Designing a Three-Helix Minibinder Against GrpE

How does a small protein hold on to a surface where greasy aromatic rings sit among charged side chains? The rings want nonpolar cover, the charges want partners or water, and a side chain that suits one may offend its neighbor. That is the problem posed by our target, the protein GrpE from Candidatus Liptonbacteria. GrpE proteins are best known as nucleotide exchange factors for the chaperone DnaK.

The binder is an 83-residue minibinder. Mutations were tried in small groups, each group on the best design so far, which I will call the working design. All the structures and all the shifts in binding described here were computed; none was measured.

Target sequence: MEEEKEKEEEKEEEVEEVLKEEEKISDAGEAEKCTKERDEYLLGWKRAKADLANFKKEEVARAEIFSKFANEAFLRDLLAIMDSFDLAIFAEPDNKGLTLIRSQFEGFFTRNGVVVIKALGEKFDPAWHEAVSEIEGTGKESGIIVEVIERGWMLYEKVIRPARVKVSK
Starting binder sequence: QKLSSEEQEELAAEMLERLLDFPRTFNIQSLLDRIKKAAESDDSDEEELSEYRQAMREQVEYRNKELREILLDDARAIQEQLQ

A model of the two together, with the target as the first chain:
């Protein structure tokens, strides 16, 4: 009587332990699967957020480059006017009105990143200058610019028109 | 039939006034600042920023074309008078 009761209680306890163990295994497997899926989604979200941040940086960089060079074609068309001012002032060097207005045009160019290429007295460099001819007997070292025929211009770091020059031979 | 030196100065000064007004009426820095501000926002996405930059490009190109047409006529008139 007492032995049968103890064996039945031990058996029920074992069954209960097995059921709890199966429940823990099943819950652990579902929890592990849920954690893995969460971690996969979190990794994907972090990657997407990083990609968006990089895209935003690239868009800002593109906008900055655009703002520097947006007016290039228009500014290049205005260079012929500066050549006409240079010729007119060469013919009338005492015309203070034209000289003042040319200076104000140059101020506009400077504010838009357009500056004249340094040429007279400089060493010839095909990145900046275009040689029209070579001149002997200048007393200058070979390769030195001795005359500027047409002014060259830069827009920031870009040569938009090279200076046309005569070079010492 | 050349303009006098004073008339040449007036024509060039009028062109200069239009030219000086061009960068001020075309506020590219304000457009750039809007893009930078949008890029700092957590609410913006790739499509929004791309569309905003494209709209900026289109506005710049439209205004550049318009001003070039006006100023190139003035430029040709000045060149003819200075030659």
């Amino acid at each position: 009587m007492e032995e049968e009761k103890e064996k039945e209680e031990e058996k029920e306890e074992e069954v209960e332990e097995v059921l709890k163990e199966e429940e823990k295994i099943s819950d652990a497997g579902e929890a592990e699967k849920c954690t893995k899926e969460r971690d996969e989604y979190l990794l994907g979200w972090k990657r997407a957020k990083a990609d968006l941040a990089n895209f935003k940086k690239e868009e800002v960089a593109r906008a900055e480059i655009f703002s520097k060079f947006a007016n290039e074609a228009f500014l290049r068309d205005l260079l012929a006017i500066m050549d006409s001012f240079d010729l007119a002032i060469f013919a009338e060097p005492d015309n203070k009105g034209l000289t003042l207005i040319r200076s104000q045009f140059e101020g506009f160019f400077t504010r838009n990143g357009v500056v004249v290429i340094k040429a007279l007295g400089e060493k010839f460099d095909p990145a900046w200058h275009e040689a029209v001819s070579e001149i002997e007997g200048t007393g200058k070292e070979s390769g030195i610019i001795v005359e500027v025929i047409e002014r060259g211009w830069m827009l920031y770091e870009k040569v938009i028109r090279p200076a046309r020059v005569k070079v010492s031979k | 039939q050349k303009l006098s030196s004073e008339e040449q100065e007036e024509l060039a000064a009028e062109m200069l006034e239009r030219l000086l007004d061009f960068p001020r009426t075309f506020n590219i820095q304000s457009l750039l600042d809007r893009i930078k501000k949008a890029a700092e926002s957590d609410d913006s996405d790739e499509e929004e920023l791309s569309e905003y930059r494209q709209a900026m490009r289109e506005q710049v190109e439209y205004r550049n074309k318009e001003l070039r047409e006006i100023l190139l006529d003035d430029a040709r008139a000045i060149q003819e008078q200075l030659q």

The target's site is almost entirely helical. Its rings include Phe55, Phe66, Phe74, Phe85, Phe105 and Phe108, and among them lie Lys56, Glu59, Arg62, Glu64, Asp77 and Arg111. The binder covers this surface with three helices.

Trial 1. The mutations were Glu9Tyr, Leu19Tyr, Arg53His and Arg68Lys. In the starting binder, Glu9 lay against target Gly97 and Ile101, and Leu19 sat among target Phe74, Phe105 and Phe108. Arg53 formed a salt bridge with target Glu59 despite having target Arg62 nearby, while Arg68 covered Phe74 and paired with Asp77. The variant ranked far worse, so the starting design remained the working design. Its predicted pose was too uncertain for new contacts to be read. Tyrosine's extra bulk and hydroxyl may have suited the greasy pocket around residue 19 poorly, but four mutations came together.

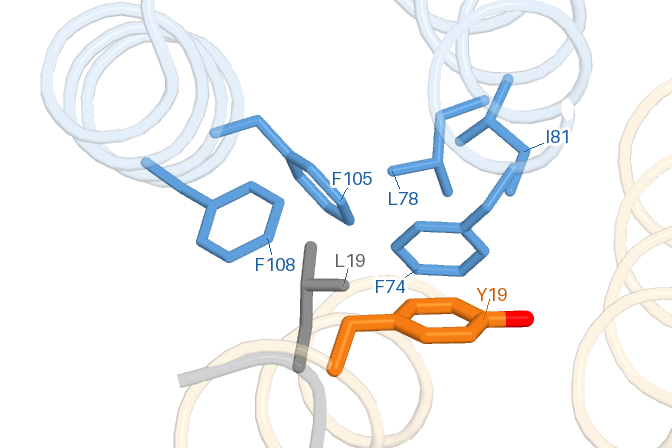
Binder mutation Leu19Tyr, with the old side chain in gray, the new one in orange, and target residues Phe74, Leu78, Ile81, Phe105 and Phe108 in blue. Dashes in these pictures mark polar contacts in a single prediction; the text counts only contacts that most of the models share.

Trial 2. Next came Glu46Asn, Val60Gln and Leu82Val, all on the binder's third helix. Glu46 had rested on target Phe55 and Val60 on target Phe66, while Leu82 had reached target Ser84, Phe85, Ala88 and Leu98. This was a far poorer predicted binder, and the working design did not change. Again the model gave no pose firm enough to interpret. One possible reason is that glutamine set a polar group against the Phe66 ring, though the trial cannot separate the three mutations.

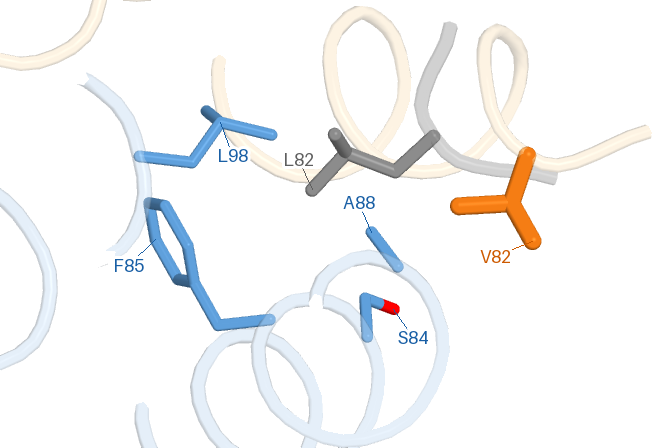
Binder mutation Leu82Val, laid onto the earlier design's pose, with target residues Ser84, Phe85, Ala88 and Leu98.

Trial 3. The third helix changed again, through Ser50Arg, Arg57Tyr and Leu67Met. Ser50 had made only slight contact with target Phe55, and Leu67 only slight contact with target Phe74; Arg57 had lain against target Phe66. The trio ranked better and was carried forward. Arg50 now covered Phe55, Met67 covered Phe74, and Tyr57 stayed on Phe66. The gain probably reflects fuller cover of the target's rings, but it belongs to the group as a whole.

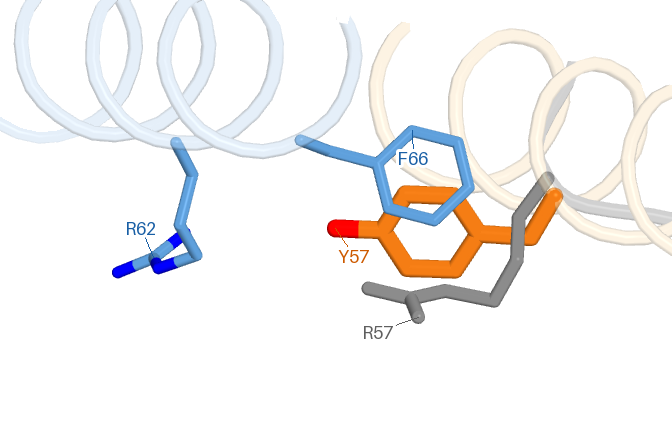
Binder mutation Arg57Tyr, with target residues Arg62 and Phe66.

Trial 4. Four mutations followed: Leu20Gln, Phe26Gln, Arg50Leu and Arg68Ala. Leu20 had grazed target Phe108 and Arg111, and Phe26 had no lasting contact. Arg50 covered target Phe55, and Arg68 joined contact with Phe74 to its salt bridge with Asp77. The new version scored above the working design and replaced it. Gln26 now hydrogen-bonded to target Asn71, Gln20 grazed Arg111, and Leu50 remained on Phe55. Ala68 still touched Phe74, but the salt bridge was gone. Elsewhere, binder Leu72 gained contact with Phe74. Polar glutamines may simply suit the rim better than exposed greasy side chains, and whatever losing the salt bridge cost was outweighed.

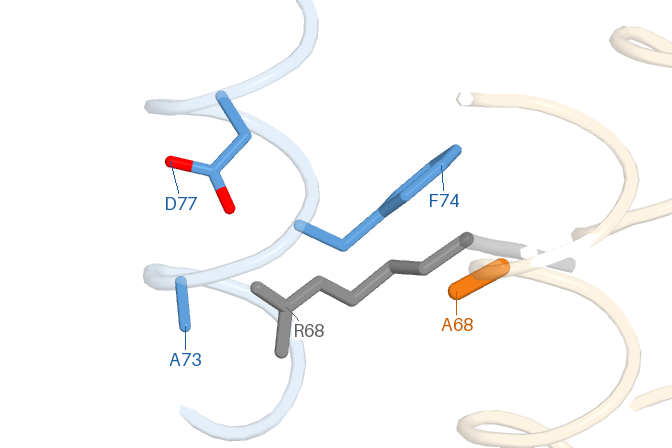
Binder mutation Arg68Ala, with target residues Ala73, Phe74 and Asp77.

Trial 5. Two mutations on the first helix came next, Ala13Ser and Pro23Gln. Ala13 had no steady partner on the target, and Pro23 only brushed target Asn112. The pair was expected to help binding, and it joined the working design. Ser13 now made a light contact with target Ile101, and Gln23 lay against target Phe108, although binder Ala75 lost its contact with Ile81. Glutamine's greater length may explain the new contact with Phe108.

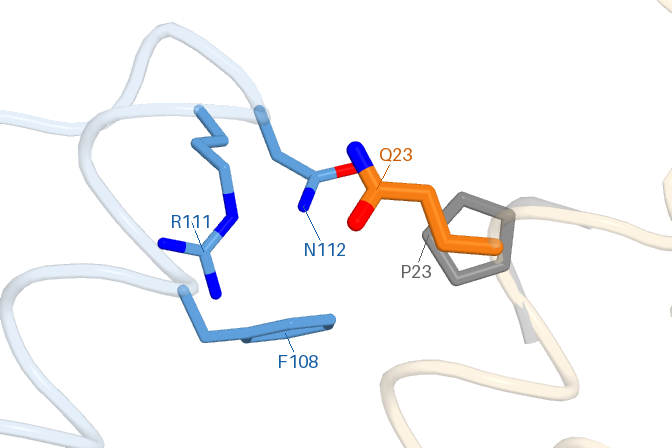
Binder mutation Pro23Gln, with target residues Phe108, Arg111 and Asn112.

Trial 6. Here the mutations were Ile28Ser, Leu50Tyr and Ala75Met. Ile28 had touched target Ser67, Leu50 had covered target Phe55, and Ala75 had skimmed target Leu78 and Ile81. The variant ranked worse and was set aside. Met75 did make fuller contact, reaching Leu78, Ile81 and Phe105, but Ser28 and Tyr50 had no steady contact at all. The likeliest reading is that the new methionine did not make up for two lost nonpolar contacts.

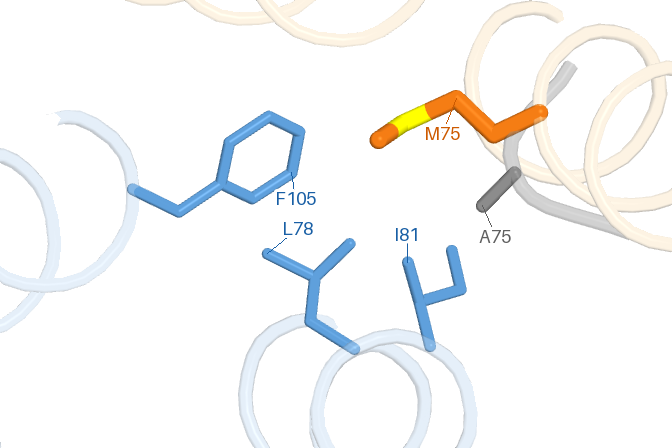
Binder mutation Ala75Met, with target residues Leu78, Ile81 and Phe105.

Trial 7. We turn to Leu32Ile, Ala39Tyr and Met56Trp. Leu32 had lain on target Ala63 and Glu64, Ala39 on target Lys56, and Met56 on target Phe66. Together they were expected to hurt binding, and the working design stood. Ile32 now met Ala63 and Ser67, Tyr39 met Phe55 and Glu59, and Trp56 kept Phe66. The whole binder moved, however, and the backbone hydrogen bond from binder Ser44 to Lys56 was lost. Two large aromatic side chains may have been too bulky for the original fit.

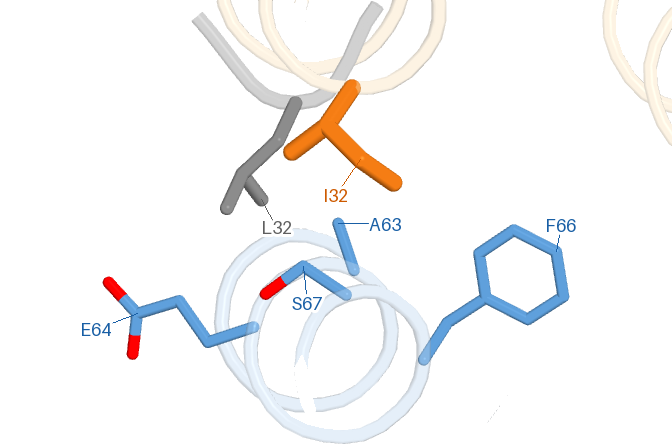
Binder mutation Leu32Ile, with target residues Ala63, Glu64, Phe66 and Ser67.

Trial 8. The mutations were Lys36Gln and Leu49Phe. Lys36 had rested on target Val60 and Glu64 and formed a salt bridge with Glu64; Leu49 had covered target Phe55 and Lys56. The result was a poorer predicted binder, and it went no further. Gln36 kept a hydrogen bond to Glu64, while Phe49 held both old contacts and added Glu59. The probable cost was electrostatic, since neutral glutamine cannot replace lysine's charge, but Phe49 may also have contributed.

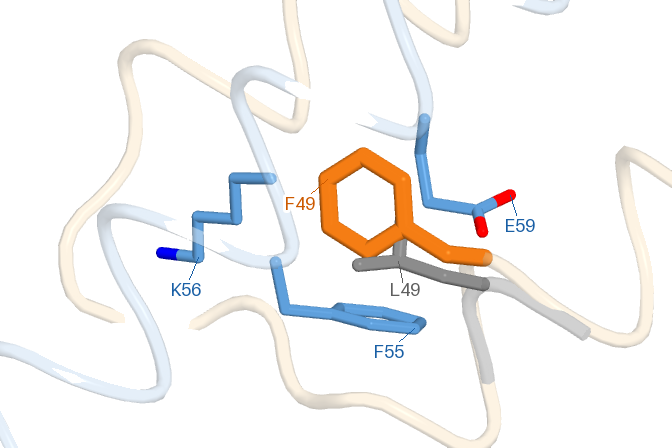
Binder mutation Leu49Phe, with target residues Phe55, Lys56 and Glu59.

Trial 9. Leu49Phe returned, this time with Leu19Arg. Leu19 was then in contact with target Phe74, Leu78, Phe105 and Phe108, and Leu49 with target Phe55 and Lys56. This pair scored far below the working design, which was kept. Arg19 retained only Phe108 and came near the positive charge of target Arg111. Phe49 touched Lys56 and Glu59 but no longer Phe55. The binder shifted, and its Glu9 lost both Gly97 and Ile101. A charge placed among greasy side chains and close to another positive charge is a reasonable explanation.

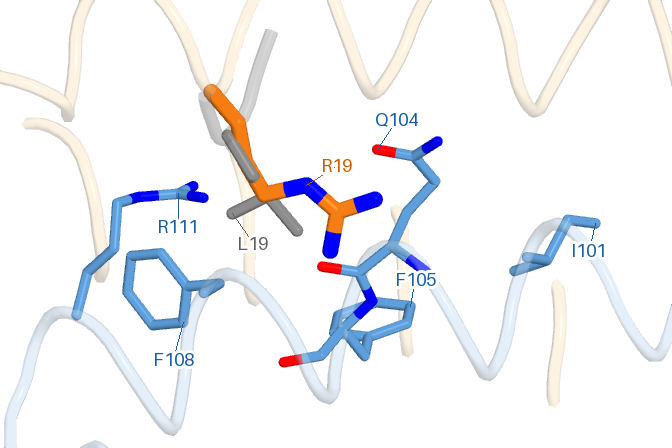
Binder mutation Leu19Arg, with the old binder laid onto the new pose and target residues Ile101, Gln104, Phe105, Phe108 and Arg111.

Trial 10. Leu32Ile also returned, now beside Ala39Asp. The old contacts were those of Trial 7: Leu32 on target Ala63 and Glu64, and Ala39 on target Lys56. The pair ranked far lower, leaving the working design in place. Ile32 again met Ala63 and Ser67, while Asp39 touched Lys56 and Val60. Binder Ile28 lost Ser67, and Ser44 lost its backbone hydrogen bond to Lys56. An acid beside a lysine ought to be welcome, so the contacts do not really explain so large a drop.

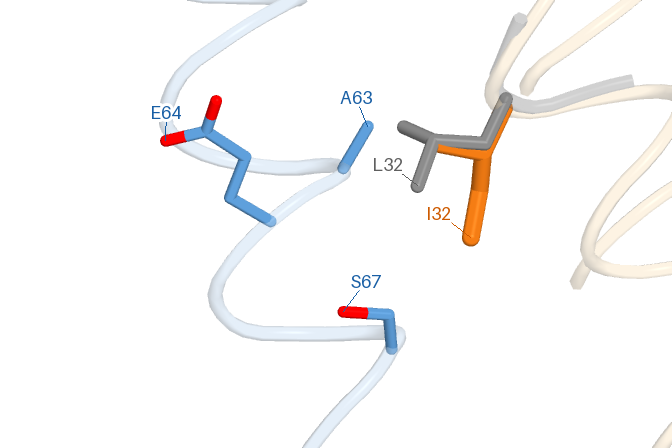
Binder mutation Leu32Ile, with target residues Ala63, Glu64 and Ser67.

Trial 11. The mutations were Met15Ile and Ala68Met. Met15 had lain against target Phe105, and Ala68 against target Phe74. This version ranked higher and became the working design. Ile15 had no steady contact with the target, whereas Met68 remained on Phe74. A hydrogen bond from binder Gln79 to target Ser84 disappeared. The larger nonpolar side chain at 68 may cover Phe74 better, though Met15Ile was never tested apart from it.

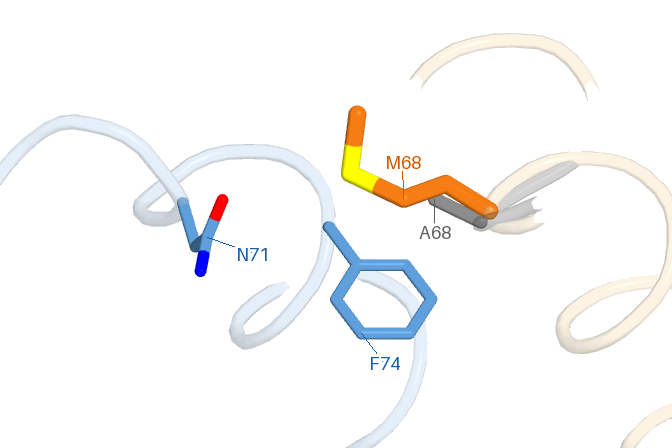
Binder mutation Ala68Met, with target residues Asn71 and Phe74.

Trial 12. Now came Leu19Ile and Asn27Gly. Leu19 was touching target Leu78, Phe105 and Phe108; Asn27, in a loop, had no steady contact. The pair was expected to hurt badly, and the working design was retained. Ile19 touched Phe74, Leu78 and Phe108 but lost Phe105, and Gly27 still touched nothing steadily. Isoleucine's different shape may fill this pocket less well, although the glycine could have played a part.

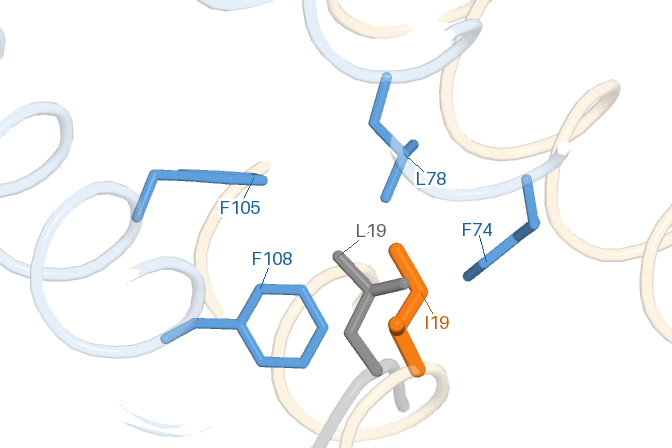
Binder mutation Leu19Ile, with target residues Phe74, Leu78, Phe105 and Phe108.

Trial 13. Three mutations were made: Ser5Thr, Glu66Gln and Leu71Met. Ser5 had only grazed target Asn95, Glu66 had no steady contact, and Leu71 had covered target Phe74. The variant scored far below the working design and was dropped. All three positions kept much the same contacts. Nearby, binder Leu72 lost Phe74 and Leu78, and Gln79 lost Ile81. Those losses fit the direction of the result, but nothing here shows which mutation caused them.

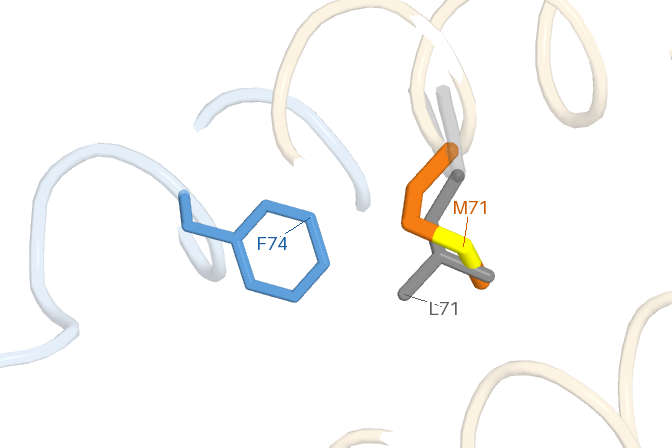
Binder mutation Leu71Met, with target residue Phe74.

Trial 14. The first helix received Gln20Met and Arg24Glu. Gln20 had grazed target Phe108 and Arg111, and Arg24 had no steady contact. The variant ranked about level with the working design, so nothing was carried forward. Met20 grazed the same two residues, and Glu24 remained without a partner. Side chains this lightly engaged probably have little influence.

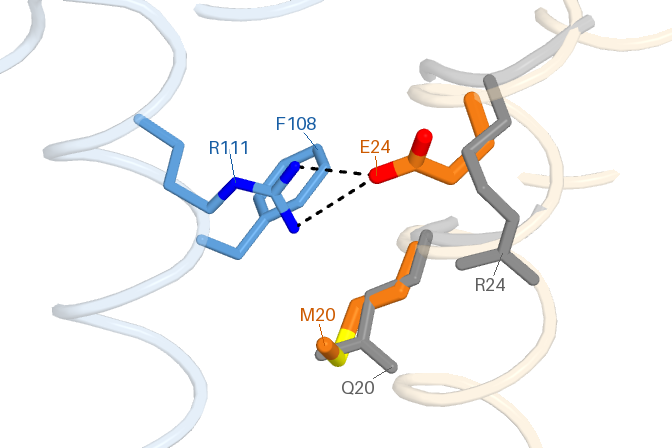
Binder mutations Gln20Met and Arg24Glu, with target residues Phe108 and Arg111.

Trial 15. The mutations were Leu16Gln and Arg53Lys. Leu16 had covered target Gln104, Phe105 and Phe108; Arg53 held its salt bridge with target Glu59 while lying against Arg62. The change made for a far poorer predicted binder, and the working design stayed. Gln16 kept only Gln104, while Lys53 preserved the salt bridge. Binder Glu9 also lost Gly97 and Ile101. The likely weakness was a polar side chain where two rings had been covered by a greasy one.

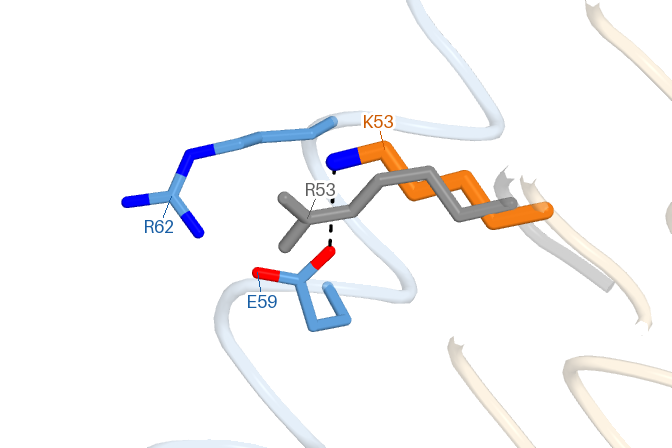
Binder mutation Arg53Lys, with the old binder laid onto the new pose and target residues Glu59 and Arg62.

Trial 16. Finally, Leu19Ile came back with Ile28Leu, Ser44Trp and Ala75Val. Leu19 had touched target Leu78, Phe105 and Phe108, and Ile28 had touched Ser67. Ser44 had made two hydrogen bonds to Lys56, one through its backbone, and Ala75 had skimmed Leu78 and Ile81. The group ranked far worse and was not adopted. Ile19 lost Phe105 once more. Trp44 covered Leu52, Phe55 and Lys56 but gave up both hydrogen bonds, while Leu28 and Val75 made only light contacts. The repeated loss of Phe105 is one plausible cause among four mutations.

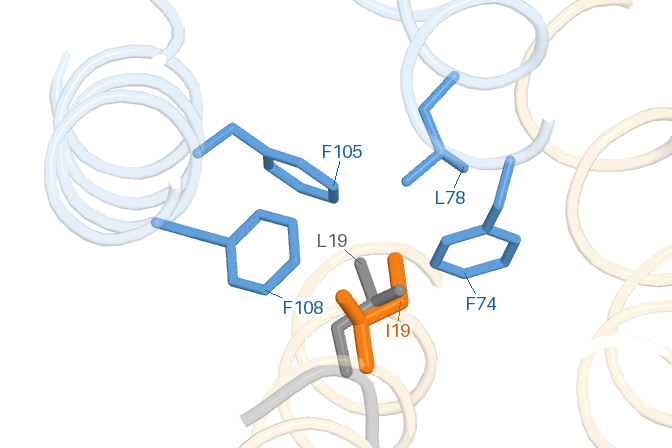
Binder mutation Leu19Ile, with target residues Phe74, Leu78, Phe105 and Phe108.

The best design overall was therefore the one reached in Trial 11. It ranked far better than the start, with a confidently predicted interface.

Final binder sequence: QKLSSEEQEELASEILERLQDFQRTQNIQSLLDRIKKAAESDDSDEEELLEYRQAMYEQVEYRNKEMMEILLDDARAIQEQLQ

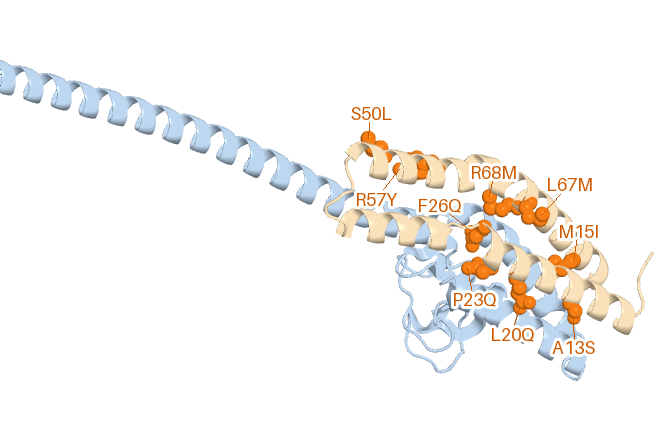
The whole final complex, with the target in pale blue, the binder in pale orange, and the side chains that differ from the start as orange spheres.

What, then, does this target want? The predictions favor nonpolar side chains over its rings. On the binder's first helix, Leu16 and Leu19 cover Phe105 and Phe108. Tyrosine, arginine and isoleucine at 19 all appeared in variants that ranked far worse, always with other mutations. On the third helix, Leu49 and Leu50 serve Phe55; Met56, Tyr57 and Val60 serve Phe66; and Met68, Leu71 and Leu72 serve Phe74. Leu82 reaches the patch around Phe85.

Charge matters at two places: Lys36 opposite Glu64, and Arg53 opposite Glu59. Keeping the charge at 53 did not rescue the variant that also lost Leu16. Around the rim, glutamines at 23 and 26 can hydrogen-bond to Asn112 and Asn71, while position 20 seems tolerant.

The things to avoid are polar or charged side chains against the rings, and probably bulk at 39, where alanine lies on Lys56. Leucine at 32 and serine at 44 also look worth keeping, though their replacements were tested only in company. A new contact is no guarantee of a better rank: Met75 and Trp44 both gained contacts in variants that ranked lower.